Engineer: How does a small helical protein grip a surface that combines aromatic rings, exposed backbone and charged side chains? That is the problem at this site on a Clostridium pyridoxamine 5'-phosphate oxidase family protein.

The target is: MNSIDIKNGIKEYLKSHNYISIAVCYNNKPYASKVKYVSENFDLYFATFKDTNKAKYMLRNNFIAGTVDENNIDEFIQLFGEVVLLEEKDERIKAIDVLKEIFPYAKYWIYADDVLFFKIKPITIKYSKGPAKRSKGQYFGNVYELNL

The 75-residue minibinder starts as: SLKKELLKQFKKLLRMLMSKVDDDIPPKTKEEVKELEKEAKKLLKKAKKSKNKEMKDIIKAFEEVLKFFEKRKFK

The two are predicted to dock like this:
């Protein structure tokens, strides 16, 4: 599978899914949460409230890991990257434009002063397309890794 | 002020919508949703009667968000 096919496969998987389970950390304390997102290329957009635990963690430590799957171990995306708080007006307008694909009310979030917009920028993405295979202790399968 | 009340109620509506897609936001019962809708409609009607231009954009936002509640019942 060439690099263009791998990139397109990842983009298609992210686009065809809307939930990410994230892992964030502050002071060596992990926190896991699930949130609905909309992807653009490899970036994942979501909004949450500033008083949520995930938001408190992400504002302290922007390193983030996450998984996107269909409750099976064979097909998934596992990513590591950075979450960015989108504070500038043009960044928030862009986020709303992306998010409105799934959230038709996204443009109205700007009237609530407690809604934060985040973007996950992946650094590494592991993509599994199907059953992992093992032979004589070696891992064979449809697992691909993309570095961004 | 009426604007402050409208904004406070608007935030409650948004939290209700987001509770279906964010596991940090506690779900509400059907009864709590219905009461929120009733209070929101009452406040919206009052805000529209005021004809306050400062509230024009938030009234429009409130109306559109409330339509999502009316079209869909949260389960």
């Amino acid at each position: 599978m060439n690099s263009i096919d791998i990139k397109n496969g990842i983009k298609e998987y992210l686009k065809s899914h809307n939930y990410i389970s994230i892992a964030v950390c502050y002071n060596n304390k992990p926190y896991a949460s699930k949130v609905k997102y909309v992807s653009e290329n490899f970036d994942l957009y979501f909004a949450t409230f500033k008083d949520t635990n995930k938001a408190k963690y992400m504002l302290r430590n922007n390193f983030i890991a996450g998984t996107v799957d269909e409750n099976n171990i064979d097909e998934f995306i596992q990513l590591f990257g950075e979450v960015v708080l989108l504070e500038e007006k043009d960044e928030r307008i862009k986020a709303i434009d992306v998010l409105k694909e799934i959230f038709p009310y996204a443009k109205y979030w700007i009237y609530a002063d407690d809604v934060l917009f985040f973007k996950i920028k992946p650094i590494t993405i592991k993509y599994s397309k199907g059953p992992a295979k093992r032979s004589k202790g070696q891992y064979f399968g449809n697992v691909y890794e993309l570095n961004l | 002020s009426l604007k402050k009340e409208l904004l406070k109620q608007f935030k409650k509506l948004l939290r209700m919508l987001m509770s279906k897609v964010d596991d940090d936001i506690p779900p509400k019962t059907k009864e709590e949703v219905k009461e929120l809708e009733k209070e929101a409609k009452k406040l919206l009607k009052k805000a529209k009667k005021s004809k306050n231009k400062e509230m024009k954009d938030i009234i429009k936002a409130f109306e559109e968000v409330l339509k999502f509640f009316e079209k869909r019942k949260f389960k």

Analyst: Each design is compared with the template, the best sequence so far. All structures and binding effects here are computed, and confirming them would take experiments.

Engineer: The binder's loop residue Ile25 rests against target Phe49. Is binding impaired by Ile25→Val?

Analyst: Yes, predicted binding is impaired. Valine still reaches Phe49, but with one carbon fewer it may cover the ring less well. Ile25 stays.

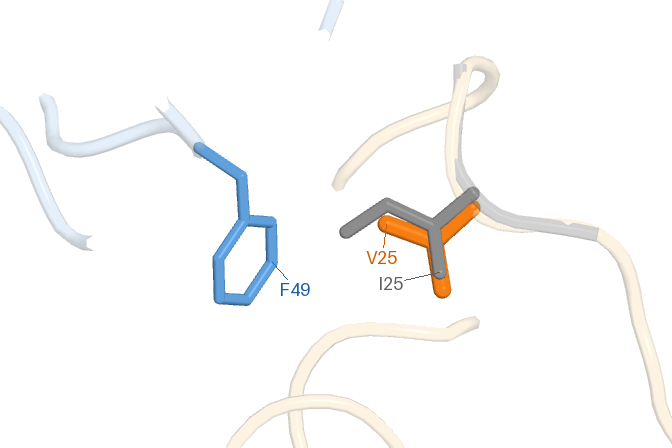
Ile25→Val beside target Phe49, with the old side chain gray, the new one orange and the target blue. In every panel, a dashed line is a polar contact in that particular model; the description keeps to bonds found in a majority of the models.

Engineer: Phe68, in binder helix 3, touches target Pro104 and Tyr105. Does Phe68→Trp strengthen the hold?

Analyst: No, modelled binding gets weaker. Tryptophan meets the same partners, so its larger ring probably adds bulk without a useful contact.

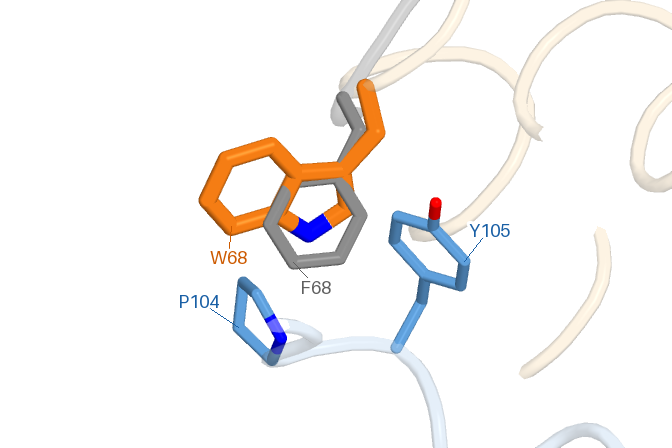
Phe68→Trp beside target Pro104 and Tyr105.

Engineer: Phe10, in binder helix 1, lies against target Tyr108 and Tyr111. True or false: Phe10→Tyr would cost some binding.

Analyst: True, a loss is predicted. Tyrosine keeps both contacts and hydrogen-bonds to the Tyr108 backbone, while binder Lys11 gains contact with target Asp114. The new bond may not repay stripping water from the hydroxyl.

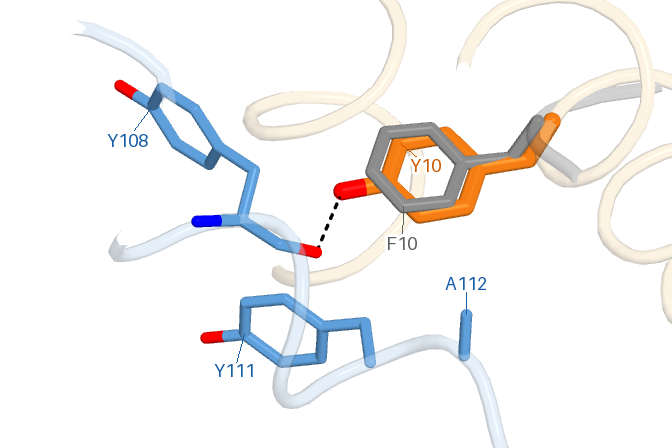
Phe10→Tyr with target Tyr108, Tyr111 and Ala112.

Engineer: Met16, in helix 1, has no lasting contact with the target. Claim: Met16→Val binds better than the template. Agree or disagree?

Analyst: Agree, it is predicted to bind better and becomes the template. Val16 makes no lasting contact either. Binder Met18 picks up target Thr48 and binder Lys11 leaves target Ala112, but these shifts don't readily explain the gain.

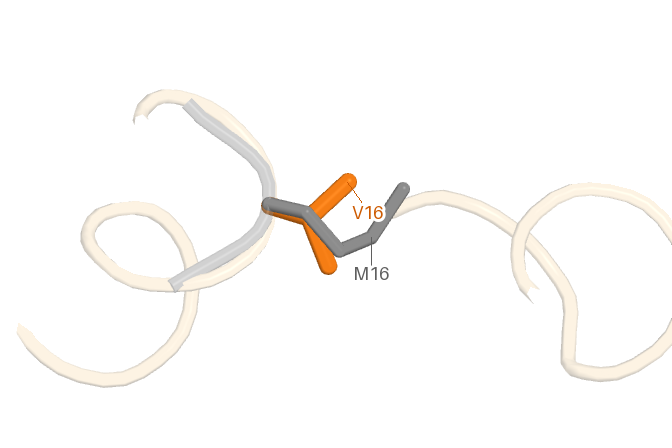
Met16→Val, with no target residue near enough to show.

Engineer: Leu14, also in helix 1, touches target Trp109. Is binding impaired by Leu14→Phe?

Analyst: Not at all; predicted binding is enhanced, and Phe14 joins Val16 in the template. The ring reaches target Phe49, Tyr105, Tyr108 and Ala112 as well as Trp109, probably filling an aromatic pocket that leucine only partly occupies. Elsewhere, target Tyr111 gains binder Leu7 and loses binder Asp57, while binder Phe10 and Met18 let go of target Tyr108 and Thr48, respectively.

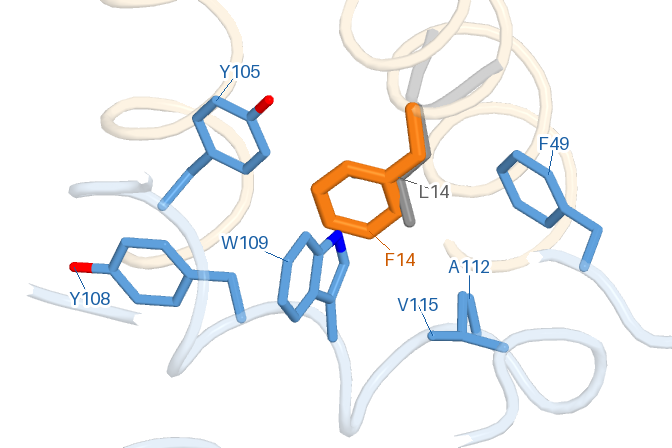
Leu14→Phe among target Phe49, Tyr105, Tyr108, Trp109 and Ala112.

Engineer: Glu64, in helix 3, leans on target Tyr108. Does Glu64→Leu tighten the grip?

Analyst: No, computed binding gets much weaker. Leucine makes no stable target contact. Binder Met18 and Asp22 also lose target Ala47 and Val35, respectively, although binder Val21 gains target Tyr19. Glutamate may suit this spot because it can touch the ring while keeping its charge in water.

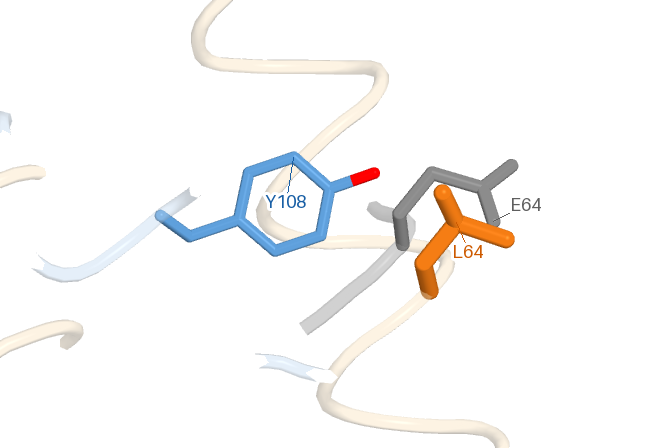
Glu64→Leu near target Tyr108.

Engineer: Binder Ile25 still touches target Phe49. True or false: Ile25→Val would cost the present template some binding.

Analyst: False; predicted binding is retained. Valine keeps Phe49, though binder Met18 loses target Ala47. The cost of this replacement apparently depends on the surrounding sequence. Without a gain, the template stays unchanged.

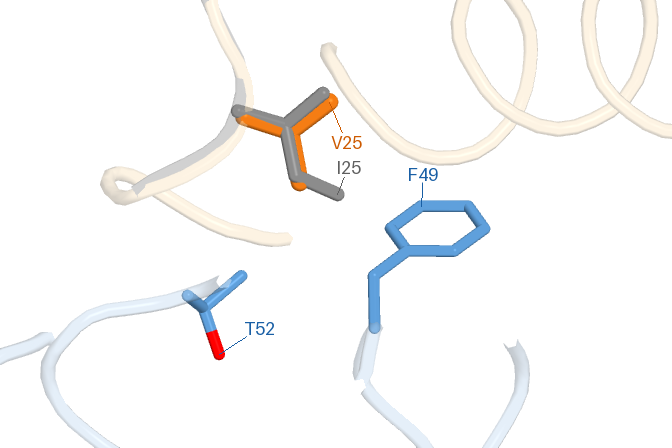
Ile25→Val with target Phe49 and Thr52.

Engineer: Leu17, in helix 1, sits against target Tyr105. Claim: Leu17→Val makes a better binder. Agree or disagree?

Analyst: Disagree; it is predicted to bind worse. The Tyr105 contact survives, but binder Met18 loses target Ala47. Short, beta-branched valine may fit the ring less closely and suit the helix less well.

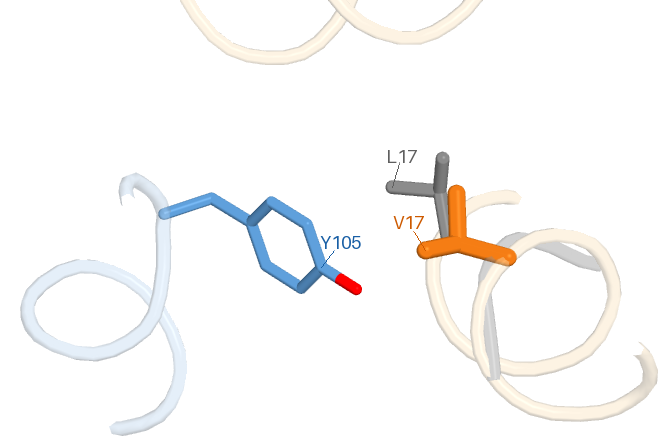
Leu17→Val beside target Tyr105.

Engineer: Back to binder Phe68, against target Pro104 and Tyr105. Does Phe68→Glu impair binding?

Analyst: No, it's preserved in the prediction. Glutamate touches both residues, presumably through its methylene groups, so a ring seems optional here. The template keeps phenylalanine.

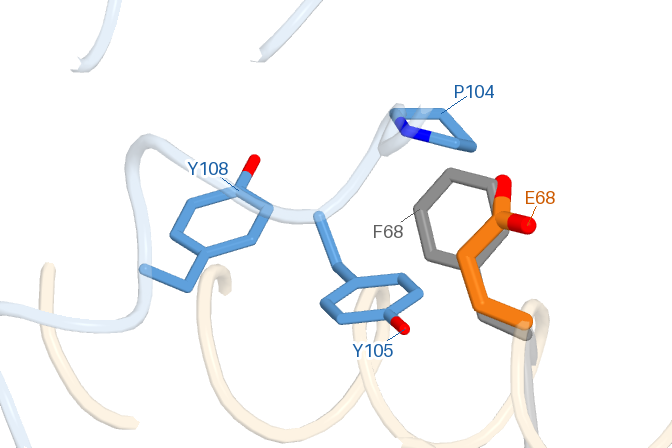
Phe68→Glu with target Pro104, Tyr105 and Tyr108.

Engineer: Binder loop residue Asp24 touches target Tyr31, Thr52 and Lys54. It hydrogen-bonds to Tyr31 and the Lys54 backbone, and forms a salt bridge with Lys54. Does Asp24→Glu strengthen binding?

Analyst: No, modelled binding stays roughly level, and Asp24 remains. Glutamate keeps the hydrogen bonds and salt bridge, which probably explains the tie. It adds a bond to the target Asn53 backbone, and binder Lys20's backbone bonds to target Tyr19, without evident benefit.

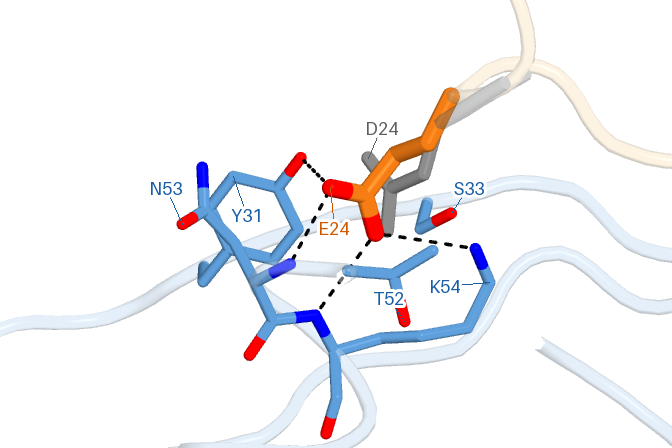
Asp24→Glu among target Tyr31, Thr52, Asn53 and Lys54.

Engineer: True or false: Leu17→Trp, where the binder's leucine meets target Tyr105, would sacrifice binding.

Analyst: True, and the predicted loss is large. Tryptophan still contacts only Tyr105, and binder Asp22 loses target Val35. Its bulk may shift how the helix and adjoining loop sit.

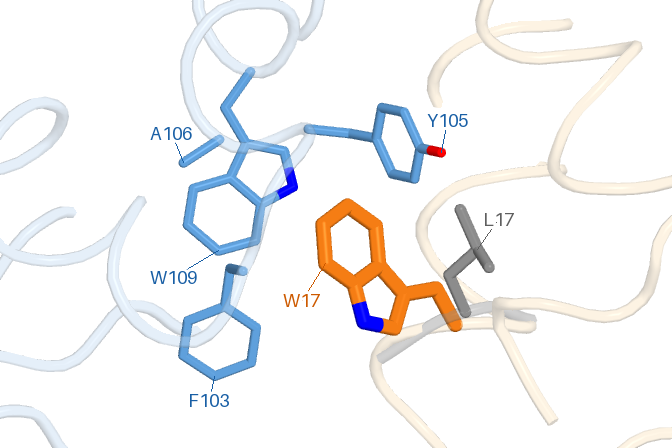
Leu17→Trp with target Phe103, Tyr105 and Trp109.

Engineer: Binder loop residue Asp23 lies along target Ser33 and Lys34, hydrogen-bonding to the serine and to the lysine's backbone. Claim: Asp23→Tyr improves on the template. Agree or disagree?

Analyst: Disagree; this design is expected to bind far worse. Tyrosine touches Lys34 but loses all those hydrogen bonds, even the one between backbones. Binder Phe10 regains target Tyr108, while binder Lys11, Met18 and Asp22 shed contacts. The ring probably keeps the loop from seating against the target strand.

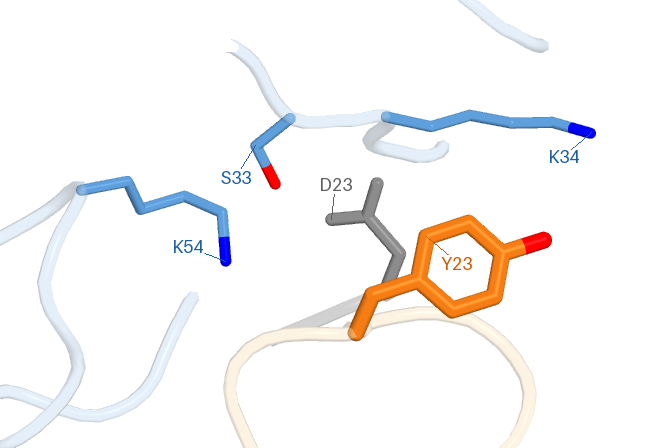
Asp23→Tyr near target Ser33, Lys34 and Lys54.

Engineer: Is binding impaired by Leu17→Met, at the binder's contact with target Tyr105?

Analyst: No, computed binding is preserved. Methionine keeps that contact, and its flexible chain probably fills much the same space as leucine, which stays in the template.

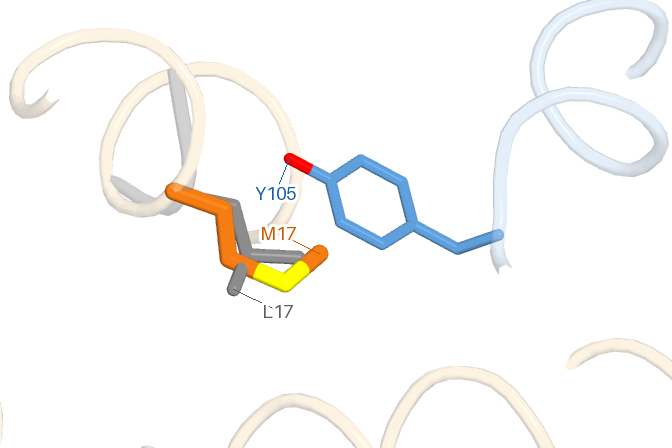
Leu17→Met beside target Tyr105.

Engineer: Ile58, in binder helix 3, touches target Tyr111. Does Ile58→Phe strengthen the hold?

Analyst: No, predicted binding weakens. Phenylalanine still meets Tyr111, but binder Leu7 no longer does, and binder Met18 loses target Ala47. The larger side chain may crowd its neighbours.

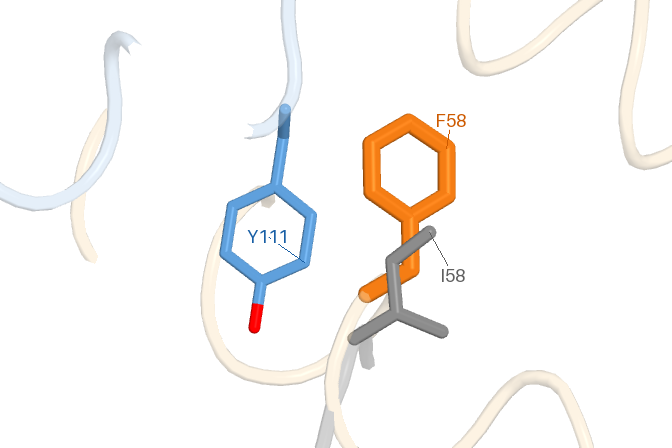
Ile58→Phe beside target Tyr111.

Engineer: Binder Asp24 bonds to target Tyr31 and Lys54. True or false: Asp24→Val would cost binding.

Analyst: True, modelled binding drops. Valine touches only target Thr52, and the backbone hydrogen bond between binder Val21 and target Lys36 disappears. Binder Asp23 now pairs with Lys54, but that apparently cannot replace the lost polar network.

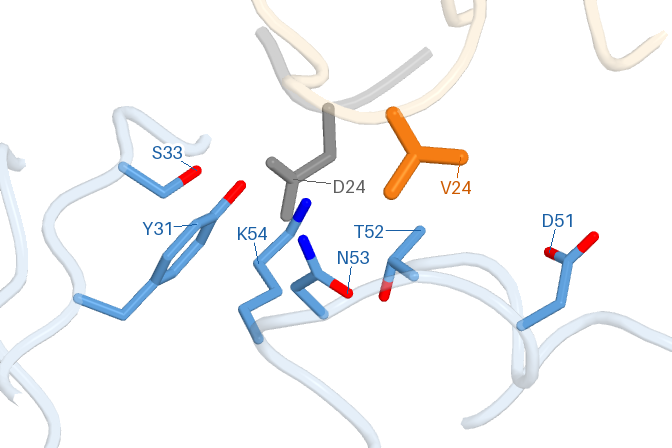
Asp24→Val among target Tyr31, Thr52 and Lys54.

Engineer: Binder Asp23 hydrogen-bonds to target Ser33 and Lys34. Claim: Asp23→Asn is the better binder. Agree or disagree?

Analyst: Disagree; it binds worse in the prediction. Asparagine keeps the same contacts, so they don't explain the loss. A negative charge may strengthen those hydrogen bonds or attract nearby target lysines.

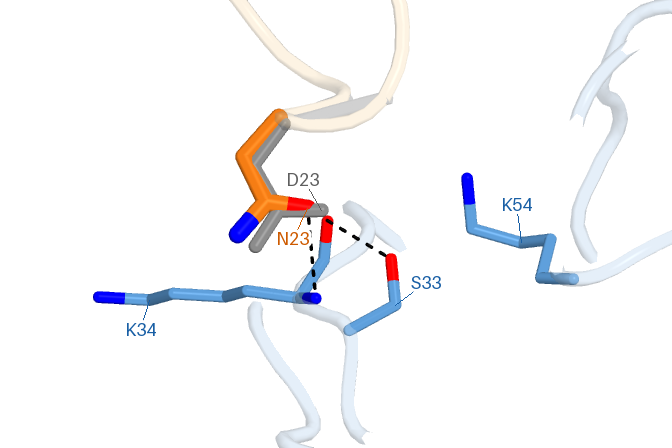
Asp23→Asn near target Ser33, Lys34 and Lys54.

Engineer: Is binding impaired by Asp24→Trp, replacing the binder aspartate that bonds to target Tyr31 and Lys54?

Analyst: Yes, it is predicted to suffer. Like valine, tryptophan touches only target Thr52, binder Val21 loses its backbone bond, and binder Asp23 pairs with Lys54. Binder Leu17 and Met18 make new interactions with target Tyr105, but these seem a poor substitute for the carboxylate.

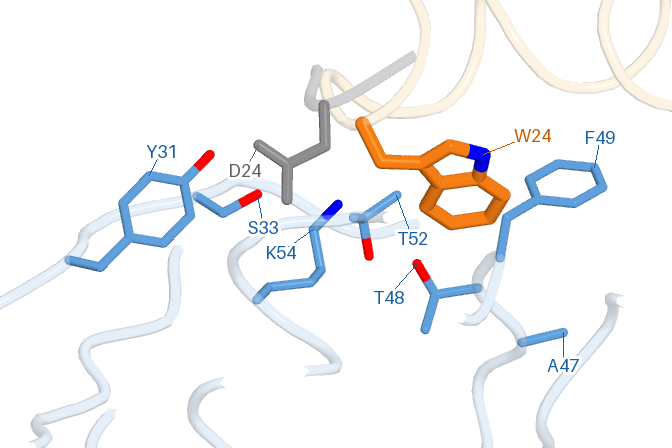
Asp24→Trp among target Tyr31, Phe49, Thr52 and Lys54.

Engineer: Does Asp24→Gly, at that same contact with target Tyr31, Thr52 and Lys54, strengthen binding?

Analyst: No, computed binding gets far weaker. Glycine only grazes Thr52 and Lys54, and binder Met18 and Asp22 lose target Ala47 and Val35. Besides removing the hydrogen bonds and salt bridge, it probably loosens the loop.

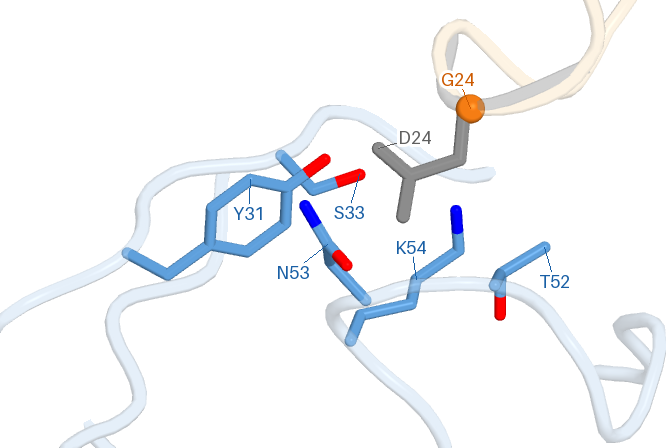
Asp24→Gly near target Tyr31, Thr52 and Lys54.

Engineer: Which design comes out best overall?

Analyst: Leu14→Phe/Met16→Val, which has a confidently modelled interface and is predicted to bind far better than the start.

Its sequence is: SLKKELLKQFKKLFRVLMSKVDDDIPPKTKEEVKELEKEAKKLLKKAKKSKNKEMKDIIKAFEEVLKFFEKRKFK

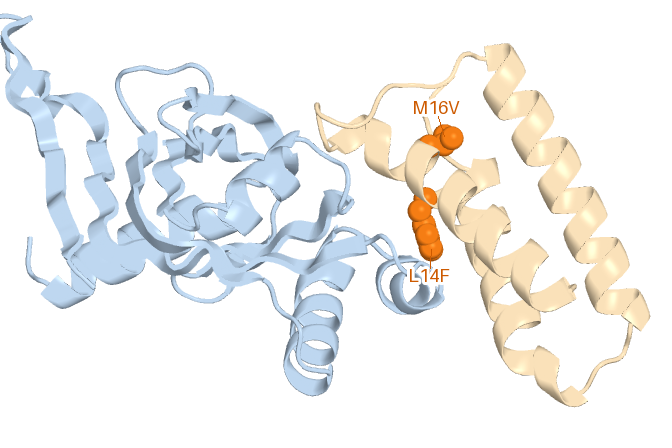
The final complex, with the target pale blue, the binder pale orange and Leu14→Phe/Met16→Val as orange spheres.

Engineer: So what does this target want from a binder?

Analyst: The predictions favor well-fitted hydrophobic side chains beside an acidic loop. Binder Phe14 sits among target Phe49, Tyr105, Tyr108 and Trp109. Around it, the binder does best with phenylalanine at 10, leucine or methionine at 17, isoleucine at 58 and glutamate at 64. Position 68 accepts phenylalanine or glutamate, and Val16 helps for reasons the contacts leave unclear.

In the loop, they favor aspartate at 23, against target Ser33 and Lys34, and either acidic residue at 24, against target Tyr31 and Lys54. Binder Lys11, Arg15 and Asp22 add modelled salt bridges, though no replacement tests them.

The predictions argue against removing the carboxylate at 23 or 24, shortening 17 to valine, or placing leucine at 64. They also discourage extra aromatic bulk at 17, 58 and 68, where, unlike at 14, the larger side chain finds no new partner.